# A minibinder against an Acidovorax lipocalin-like protein

The starting design is a 79-residue minibinder that lays its second helix, and the loop leading into it, against the strands of a lipocalin-like protein from an unclassified Acidovorax. The structures and binding effects here come from computation, not from measurement at the bench.

Target: MNRIAYSRWLLAVLCIAPCAQAATPDPALLGCWRATAIVLHTVDGQKLEDRSGRCTLQFKEEQLDSTCRTSHGLATTTYRYQVVRPQVYATTLAGSTVRAEMTTTTREYAYRIEGDQLHTATVAPAAAPAASAATPRTETDATKVPCP

Starting binder: MKIISFSLRRRDGRRARLRVYVEDGRAVRATVEVDGEVRTFFKASELREVLRDFVPDPDEPMEATHVKILRIDQLLPSL

In silico complex, binder last:
Amino acid sequence: MNRIAYSRWLLAVLCIAPCAQAATPDPALLGCWRATAIVLHTVDGQKLEDRSGRCTLQFKEEQLDSTCRTSHGLATTTYRYQVVRPQVYATTLAGSTVRAEMTTTTREYAYRIEGDQLHTATVAPAAAPAASAATPRTETDATKVPCP
Amino acid sequence: MKIISFSLRRRDGRRARLRVYVEDGRAVRATVEVDGEVRTFFKASELREVLRDFVPDPDEPMEATHVKILRIDQLLPSL
């Protein structure tokens, strides 16, 4: 009883699955980071640094909290954030001690993660004229820490 | 003498400029300018009272506000 059956193969299904990729957090960003250095380059050419380690960043899924211990207590600012392209996230102010008629300004940050080290830097607007007035720029180095 | 300048926002929305005058790494005086009117401070306790009305500037990067707060905290004890 031998049968060498012919098998017909027909397989040509064009699977065009438009997987709309919802904005998702980068898992490597999630958690808490203690800022070991924050550098502000002011528009008038000054360089202001903080290396005290008193600020912590917490990246949640769509919320970024920045908390600094000051001599007068905790200073906290809350942002909505979203990874908008590889190694770039965007933030919009979501909560603050400032007035409710807050700006809708969105800011972009380039970021790089190497092990437990995070580096971020503000990104200049791509369409900005080269001769426009300089905007303040910040750079942050941070180390991964347990969340409180 | 070095002057460290801070653009700040007051809670009522007005812009302010804090200037800290530094000599030999120590703050020797500060001025706060709002709408062209300048106040001079020689004591940290008086300046801190005025600075309680300051808030993060939503038009600046998040870290700019935090660096300013922490830098001011570093300078004021010597005033």
């Amino acid at each position: 009883m031998n049968r060498i059956a012919y098998s017909r193969w027909l397989l040509a299904v064009l699977c065009i699955a438009p997987c709309a990729q919802a904005a998702t957090p980068d898992p490597a960003l999630l958690g808490c980071w203690r800022a070991t250095a924050i550098v502000l380059h002011t528009v008038d050419g000054q360089k202001l640094e903080d290396r005290s380690g008193r600020c912590t960043l917490q990246f949640k899924e769509e919320q970024l909290d920045s908390t600094c211990r000051t001599s007068h207590g905790l200073a906290t600012t809350t942002y909505r954030y979203q990874v908008v392209r590889p190694q770039v996230y965007a933030t919009t102010l979501a909560g603050s001690t400032v007035r409710a008629e807050m700006t809708t300004t969105t800011r972009e940050y380039a970021y790089r993660i190497e092990g437990d080290q995070l580096h971020t830097a503000t990104v200049a607007p791509a369409a900005a004229p080269a001769a426009s007035a300089a905007t303040p720029r910040t750079e942050t180095d941070a180390t991964k820490v347990p969340c409180p | 003498m070095k002057i460290i300048s801070f653009s700040l926002r007051r809670r009522d929305g007005r812009r302010a400029r804090l200037r800290v005058y530094v000599e030999d790494g120590r703050a020797v005086r500060a001025t706060v300018e709002v709408d062209g009117e300048v106040r001079t401070f020689f004591k940290a306790s008086e300046l801190r009272e005025v600075l309680r009305d300051f808030v993060p500037d939503p038009d600046e990067p998040m870290e700019a506000t935090h660096v300013k707060i922490l830098r001011i905290d570093q300078l004021l004890p010597s005033l």

On the binder's helix 2, M62 and H66 sit near target S66, while E63 hydrogen-bonds to target Y109 and T138. Binder A64, V67 and K68 gather around target L40, and binder D73 hydrogen-bonds to target S71. Each mutant is built on the current lead, initially this design, and every swap is in the binder.

## Helix 2 and the surrounding contacts

For I4K+M62A+H66N+L70V, the call is that predicted binding falls sharply. The mutant cannot be placed reliably on the target. In the lead, M62 rests against target S66 and Y79, H66 against target S66 and C68, and L70 against target D50, while I4 is peripheral. Shortening three helix side chains probably leaves gaps, though no single swap can be blamed.

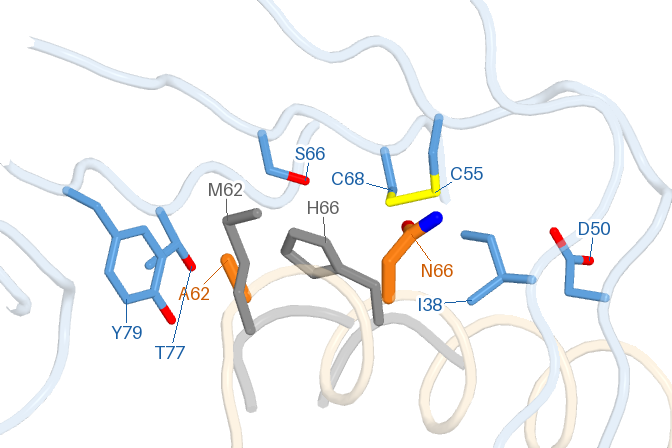
H66N and M62A laid onto the earlier pose near target S66, C68 and Y79, with old side chains in gray, new ones in orange and target residues in blue. Only one of the repeated predictions is pictured each time, with dashes for its possible hydrogen bonds; the text goes by what most predictions agree on, which may be fewer bonds.

R11D+R48S comes back with a large predicted drop in affinity. No dependable pose emerges. Binder R11 only grazes target R99, but R48, on helix 1, hydrogen-bonds to target H72, which a short serine may not reach.

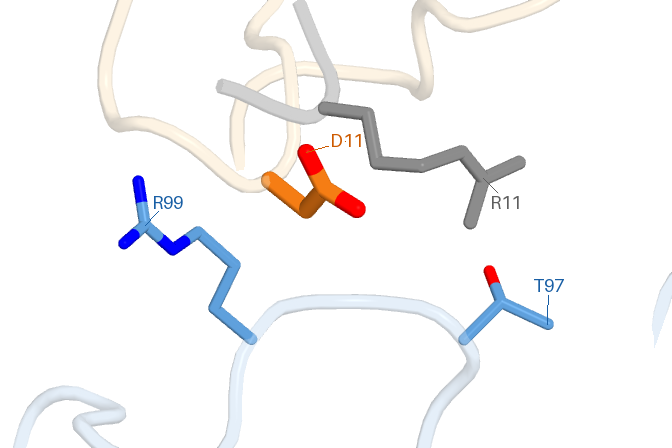
R11D laid onto the earlier pose beside target T97 and R99.

With P56I+H66R, the binder is expected to bind less tightly. I56 keeps the proline's contact with target V98 and adds target A100 and a backbone hydrogen bond to target R99. R66 still touches target C68 but loses the hydrogen bond to target S66. A long, charged side chain may suit that spot poorly, or the loop may miss its proline.

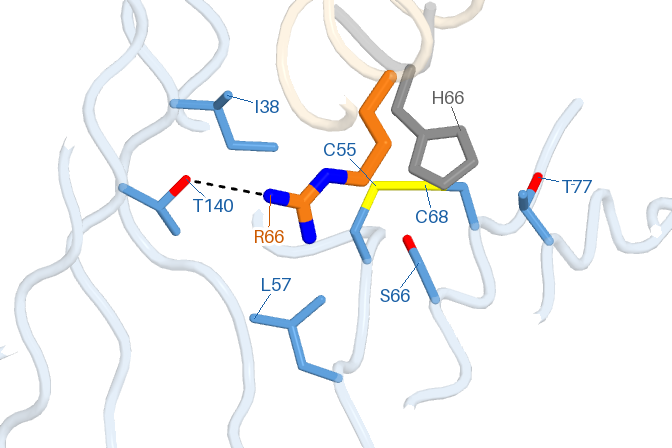
H66R among target C55, S66, C68 and T77.

Against the current lead, R11E+P61Y+M62V+E63L rates far lower for predicted binding. Its placement is uncertain. Besides the peripheral R11, it alters P61, which nestles among target R107, T122, P136 and T138, and the first residues of helix 2. Leucine cannot make E63's side-chain hydrogen bonds, one plausible cost among several.

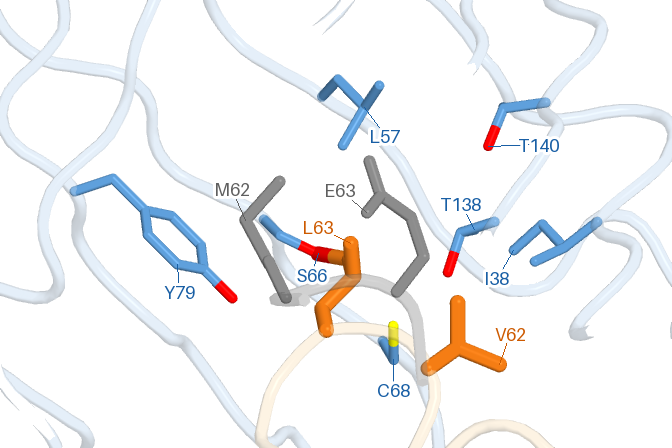
E63L and M62V near target I38, Y79 and T138.

The computed affinity of R11H+R48I decreases. H11 remains marginal, and I48 leans on target H72 without the arginine's hydrogen bond. Binder E60 also loses its backbone bond to target R107. As with serine at 48, losing the polar link to target H72 could matter, but both mutants also change R11.

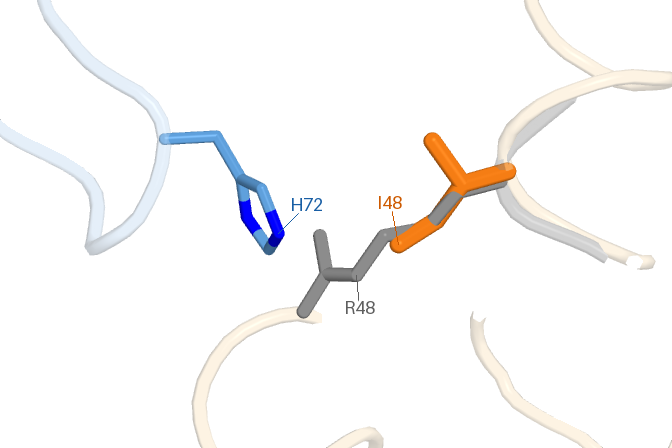
R48I beside target H72, with the old binder laid onto the new pose.

## The binder's strands

Compared with the current lead, Y21F shows a predicted loss of affinity. Neither ring, on strand 2, keeps up any contact with the target. Binder V67 loses touch with target L40, so removing the hydroxyl may act indirectly, but the contacts offer no clear mechanism.

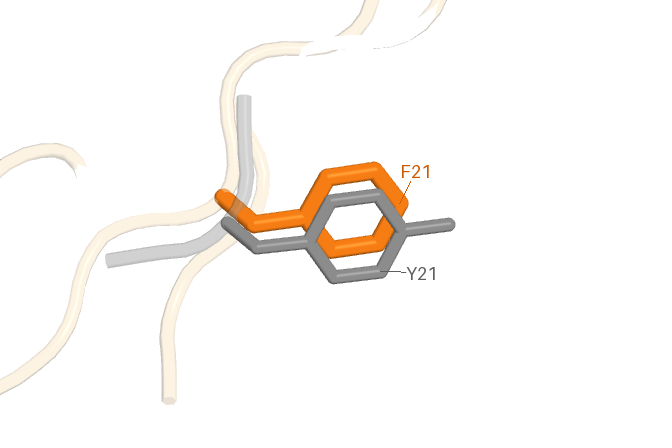
Y21F, with the old binder laid onto the new pose and no target residue close enough to draw.

The prediction for I3Y+S5L+D12E+R48H is much weaker binding. There is no trustworthy pose to inspect. In the lead, I3 and S5 on strand 1 just brush the target around Q46, and D12 has no lasting contact. Crowding at the strand's edge and disturbing the bond from binder R48 to target H72 are both possible causes.

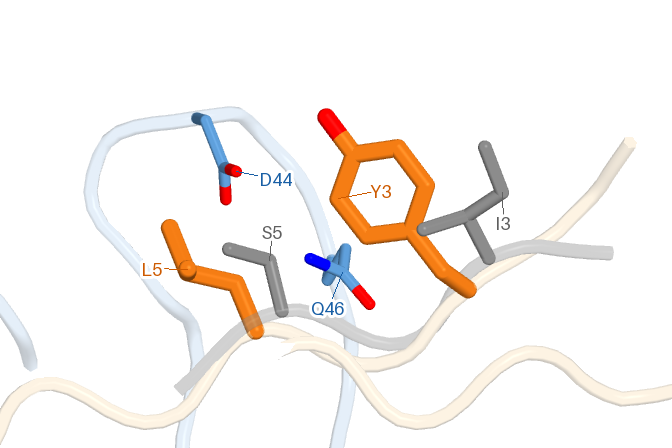
I3Y and S5L laid onto the earlier pose near target D44 and Q46.

## Along helix 2

P61Q+E63L registers a steep fall in predicted affinity. The complex is again poorly defined. The mutant removes a rigid proline seated by target R107 and P136, along with the carboxylate that bonds to target Y109 and T138. Both mutants carrying E63L fare badly, but both also replace P61, so I read this as a polar anchor and its neighboring proline mattering jointly or separately.

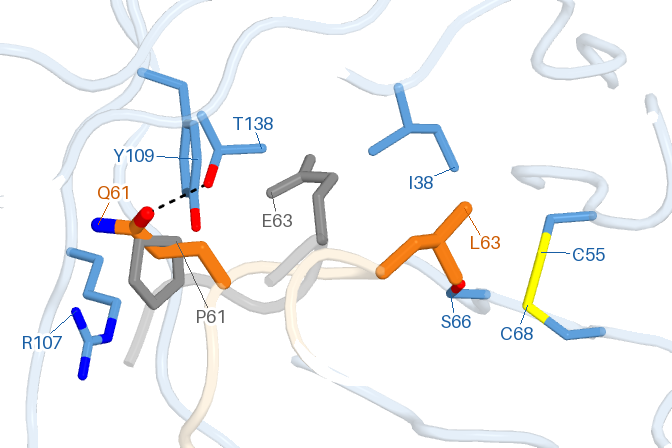
P61Q and E63L near target R107, Y109 and T138.

With Y21F+R71V, the binder is expected to bind more tightly, and this becomes the current lead. Since Y21F alone was unfavorable, R71V appears responsible, at least alongside F21. Yet valine, like the arginine, merely skims target E49. The benefit may be indirect: binder D57 gains a backbone hydrogen bond to target R99, M62 now touches that arginine, and binder L70 meets target T70.

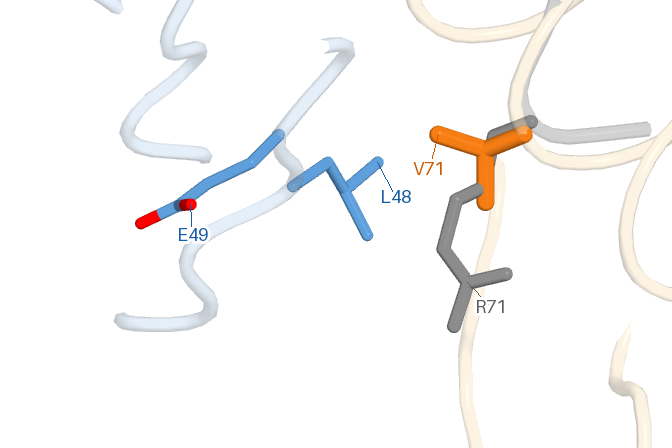
R71V beside target L48 and E49.

Set beside this new lead, V55P+I69L comes out about level for predicted binding, and is not kept. Position 55 stays clear of the target. L69 holds on to target V98 but gives up target T70, while binder L70 trades target T70 for C68. These small rearrangements seem to be tolerated.

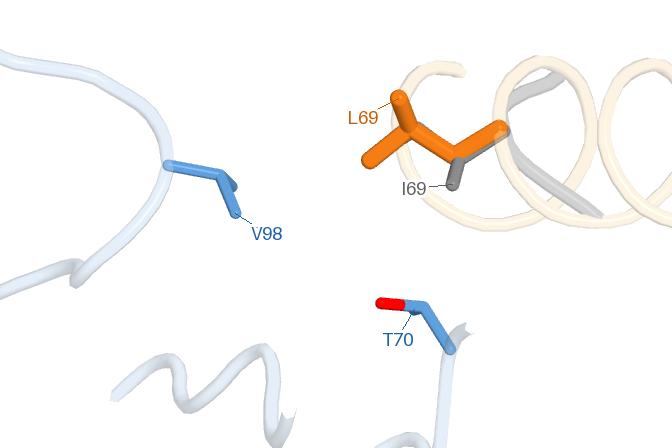
I69L near target T70 and V98.

The modelled affinity of E63D increases, making it the current lead. Aspartate preserves the hydrogen bonds to target Y109 and T138 and adds a salt bridge to target R107. Being one methylene shorter, it probably places the same charge better within this polar cluster, even though binder D59 loses its backbone bond to target R107.

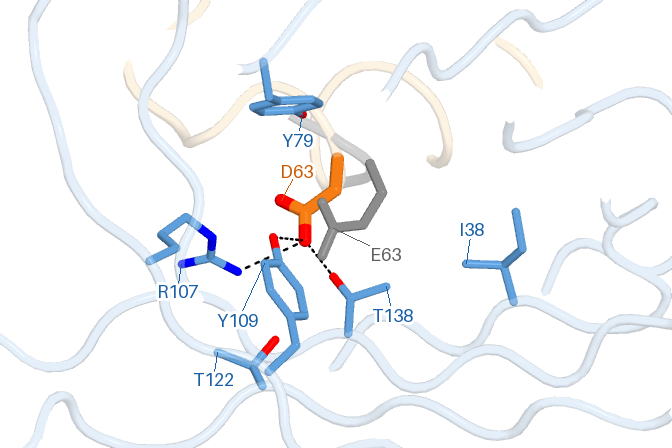
E63D among target R107, Y109 and T138.

Relative to that lead, E46A+P58K+H66F+Q74R shows a predicted gain in affinity, and all four swaps carry forward. F66 gives up the histidine's hydrogen bond, by now to target T77, and lies against target C68, A75 and V98, a largely nonpolar patch that should suit a phenyl ring. K58 keeps the backbone bond to target R99 and lies alongside target E101. R74 loses the glutamine's hydrogen bond to target D50, and position 46 remains off the interface. Elsewhere, binder R17 forms a salt bridge with target D44. F66 is an appealing explanation, but no mutant isolates it.

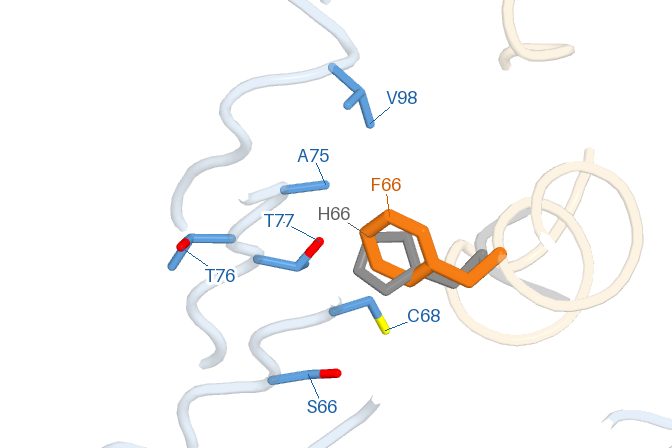
H66F near target C68, A75, T77 and V98.

## The loop and the hydrophobic face

For L8V+P56R+A64E+V67F, the call is far weaker predicted binding. No convincing pose is found. L8 has no regular target contact, but P56 lies against target V98 and R99, A64 against target L40, and V67 among target I38, L40 and L48. A charge at 64 and a bulky ring at 67 could each disrupt that hydrophobic fit, and arginine at 56 may be repelled by target R99.

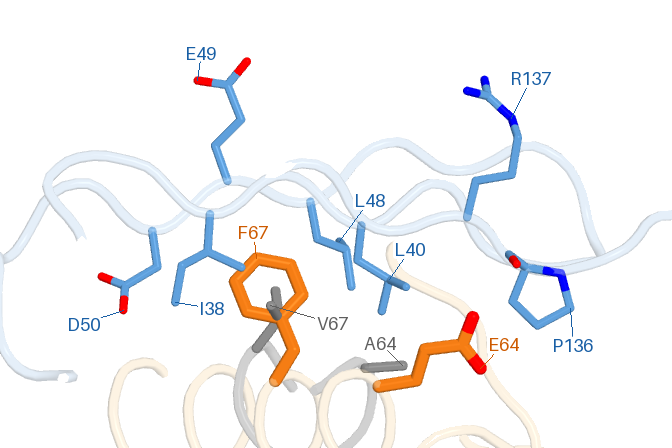
V67F and A64E near target I38, L40 and L48.

K58P+M62P+D63E+F66E returns a lower predicted affinity. P58 loses the backbone bond to target R99, and P62 keeps target T77 and L93 but no longer reaches target V98 or R99. E63 still bonds to target Y109, though it undoes an earlier favorable swap. E66 hydrogen-bonds to target S66 and T77 while leaving target A75 and V98. Those new bonds apparently fail to offset the combined losses.

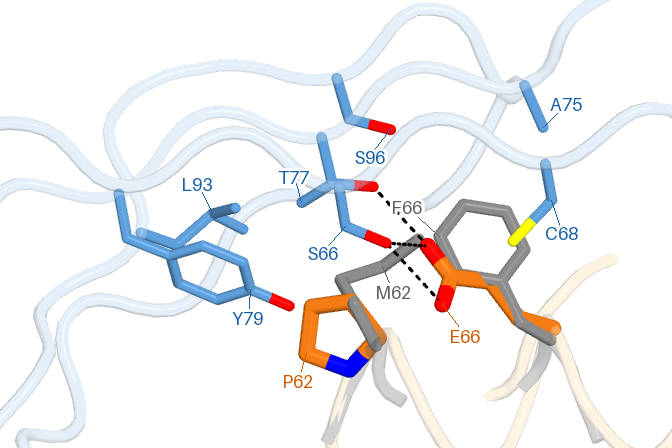
M62P and F66E near target S66, C68, T77 and L93.

With F6Y+K58P+K68I+D73V, the binder is expected to bind much less tightly. Its position on the target is unresolved. The lead's F6 touches target L48, K58 the target's R99 and E101, and K68 target L40. Valine cannot supply D73's side-chain hydrogen bonding at target S71, a likely cost, though the four swaps cannot be separated.

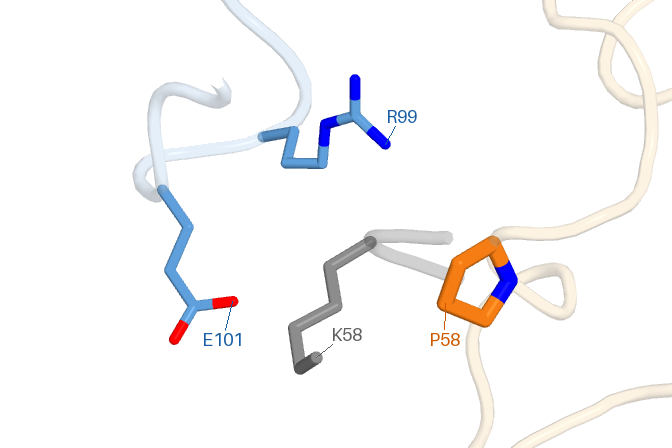
K58P laid onto the earlier pose beside target R99 and E101.

## The rim

Measured against the current lead in the model, I3T rates lower for binding. Isoleucine has no persistent contact, and threonine only grazes target Q46. Binder S5 and D59 gain backbone bonds to target Q46 and R107, while K58 loses its bond to target R99. These indirect shifts do not clearly explain the decline.

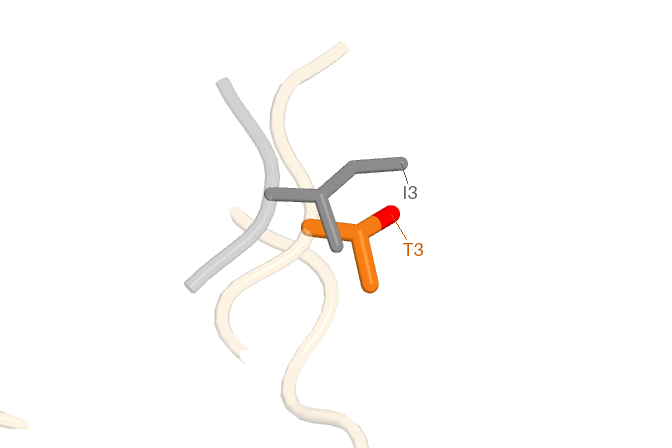
I3T, with no target residue close enough to draw.

The predicted affinity of P56F decreases. Proline rests on target V98 and R99, whereas phenylalanine makes no sustained contact, and a new hydrogen bond from binder T65 to target R99 does not compensate. Isoleucine and arginine here also appeared in weaker mutants, consistent with proline helping to shape the loop.

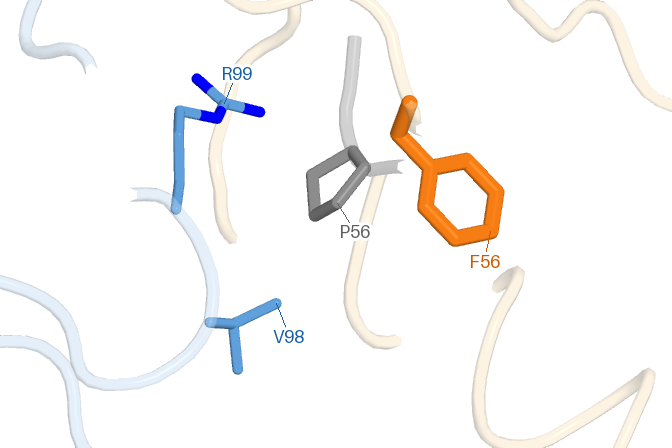
P56F near target V98 and R99.

## The whole interface

The best design carries Y21F+E46A+P58K+E63D+H66F+R71V+Q74R. It is predicted to bind far better than the start, with a confidently modelled interface.

Final binder: MKIISFSLRRRDGRRARLRVFVEDGRAVRATVEVDGEVRTFFKASALREVLRDFVPDKDEPMDATFVKILVIDRLLPSL

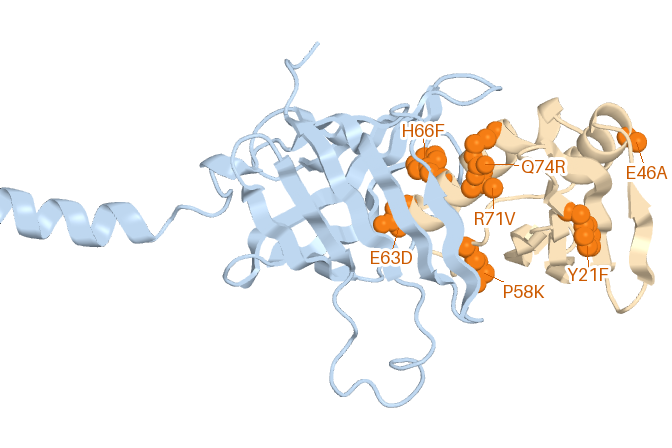
The final complex, with the target in pale blue, the binder in pale orange and side chains that differ from the start as orange spheres.

The predictions favor a helix with a hydrophobic middle and polar anchors at its ends. In the best design, binder M62 covers target T77, L93 and V98, F66 covers target C68, A75 and V98, and compact A64 and V67 meet the target's aliphatic patch around L40. At binder 63, aspartate is preferred near target Y109, although its salt bridge to target R107 does not persist in the final model. Binder D73 holds the other end at target S71.

In the loop, the predictions favor keeping P56 and P61, with backbone hydrogen bonds from binder 57, 58 and 60 to target R99. Valine is favored over arginine at binder 71, for unclear reasons.

They argue against phenylalanine at binder 56 and threonine at 3. On the weaker evidence of combined swaps, they also discourage charge at binder 64 or 66, bulk at 67, shortening M62, replacing R48, and nonpolar side chains at 63 or 73.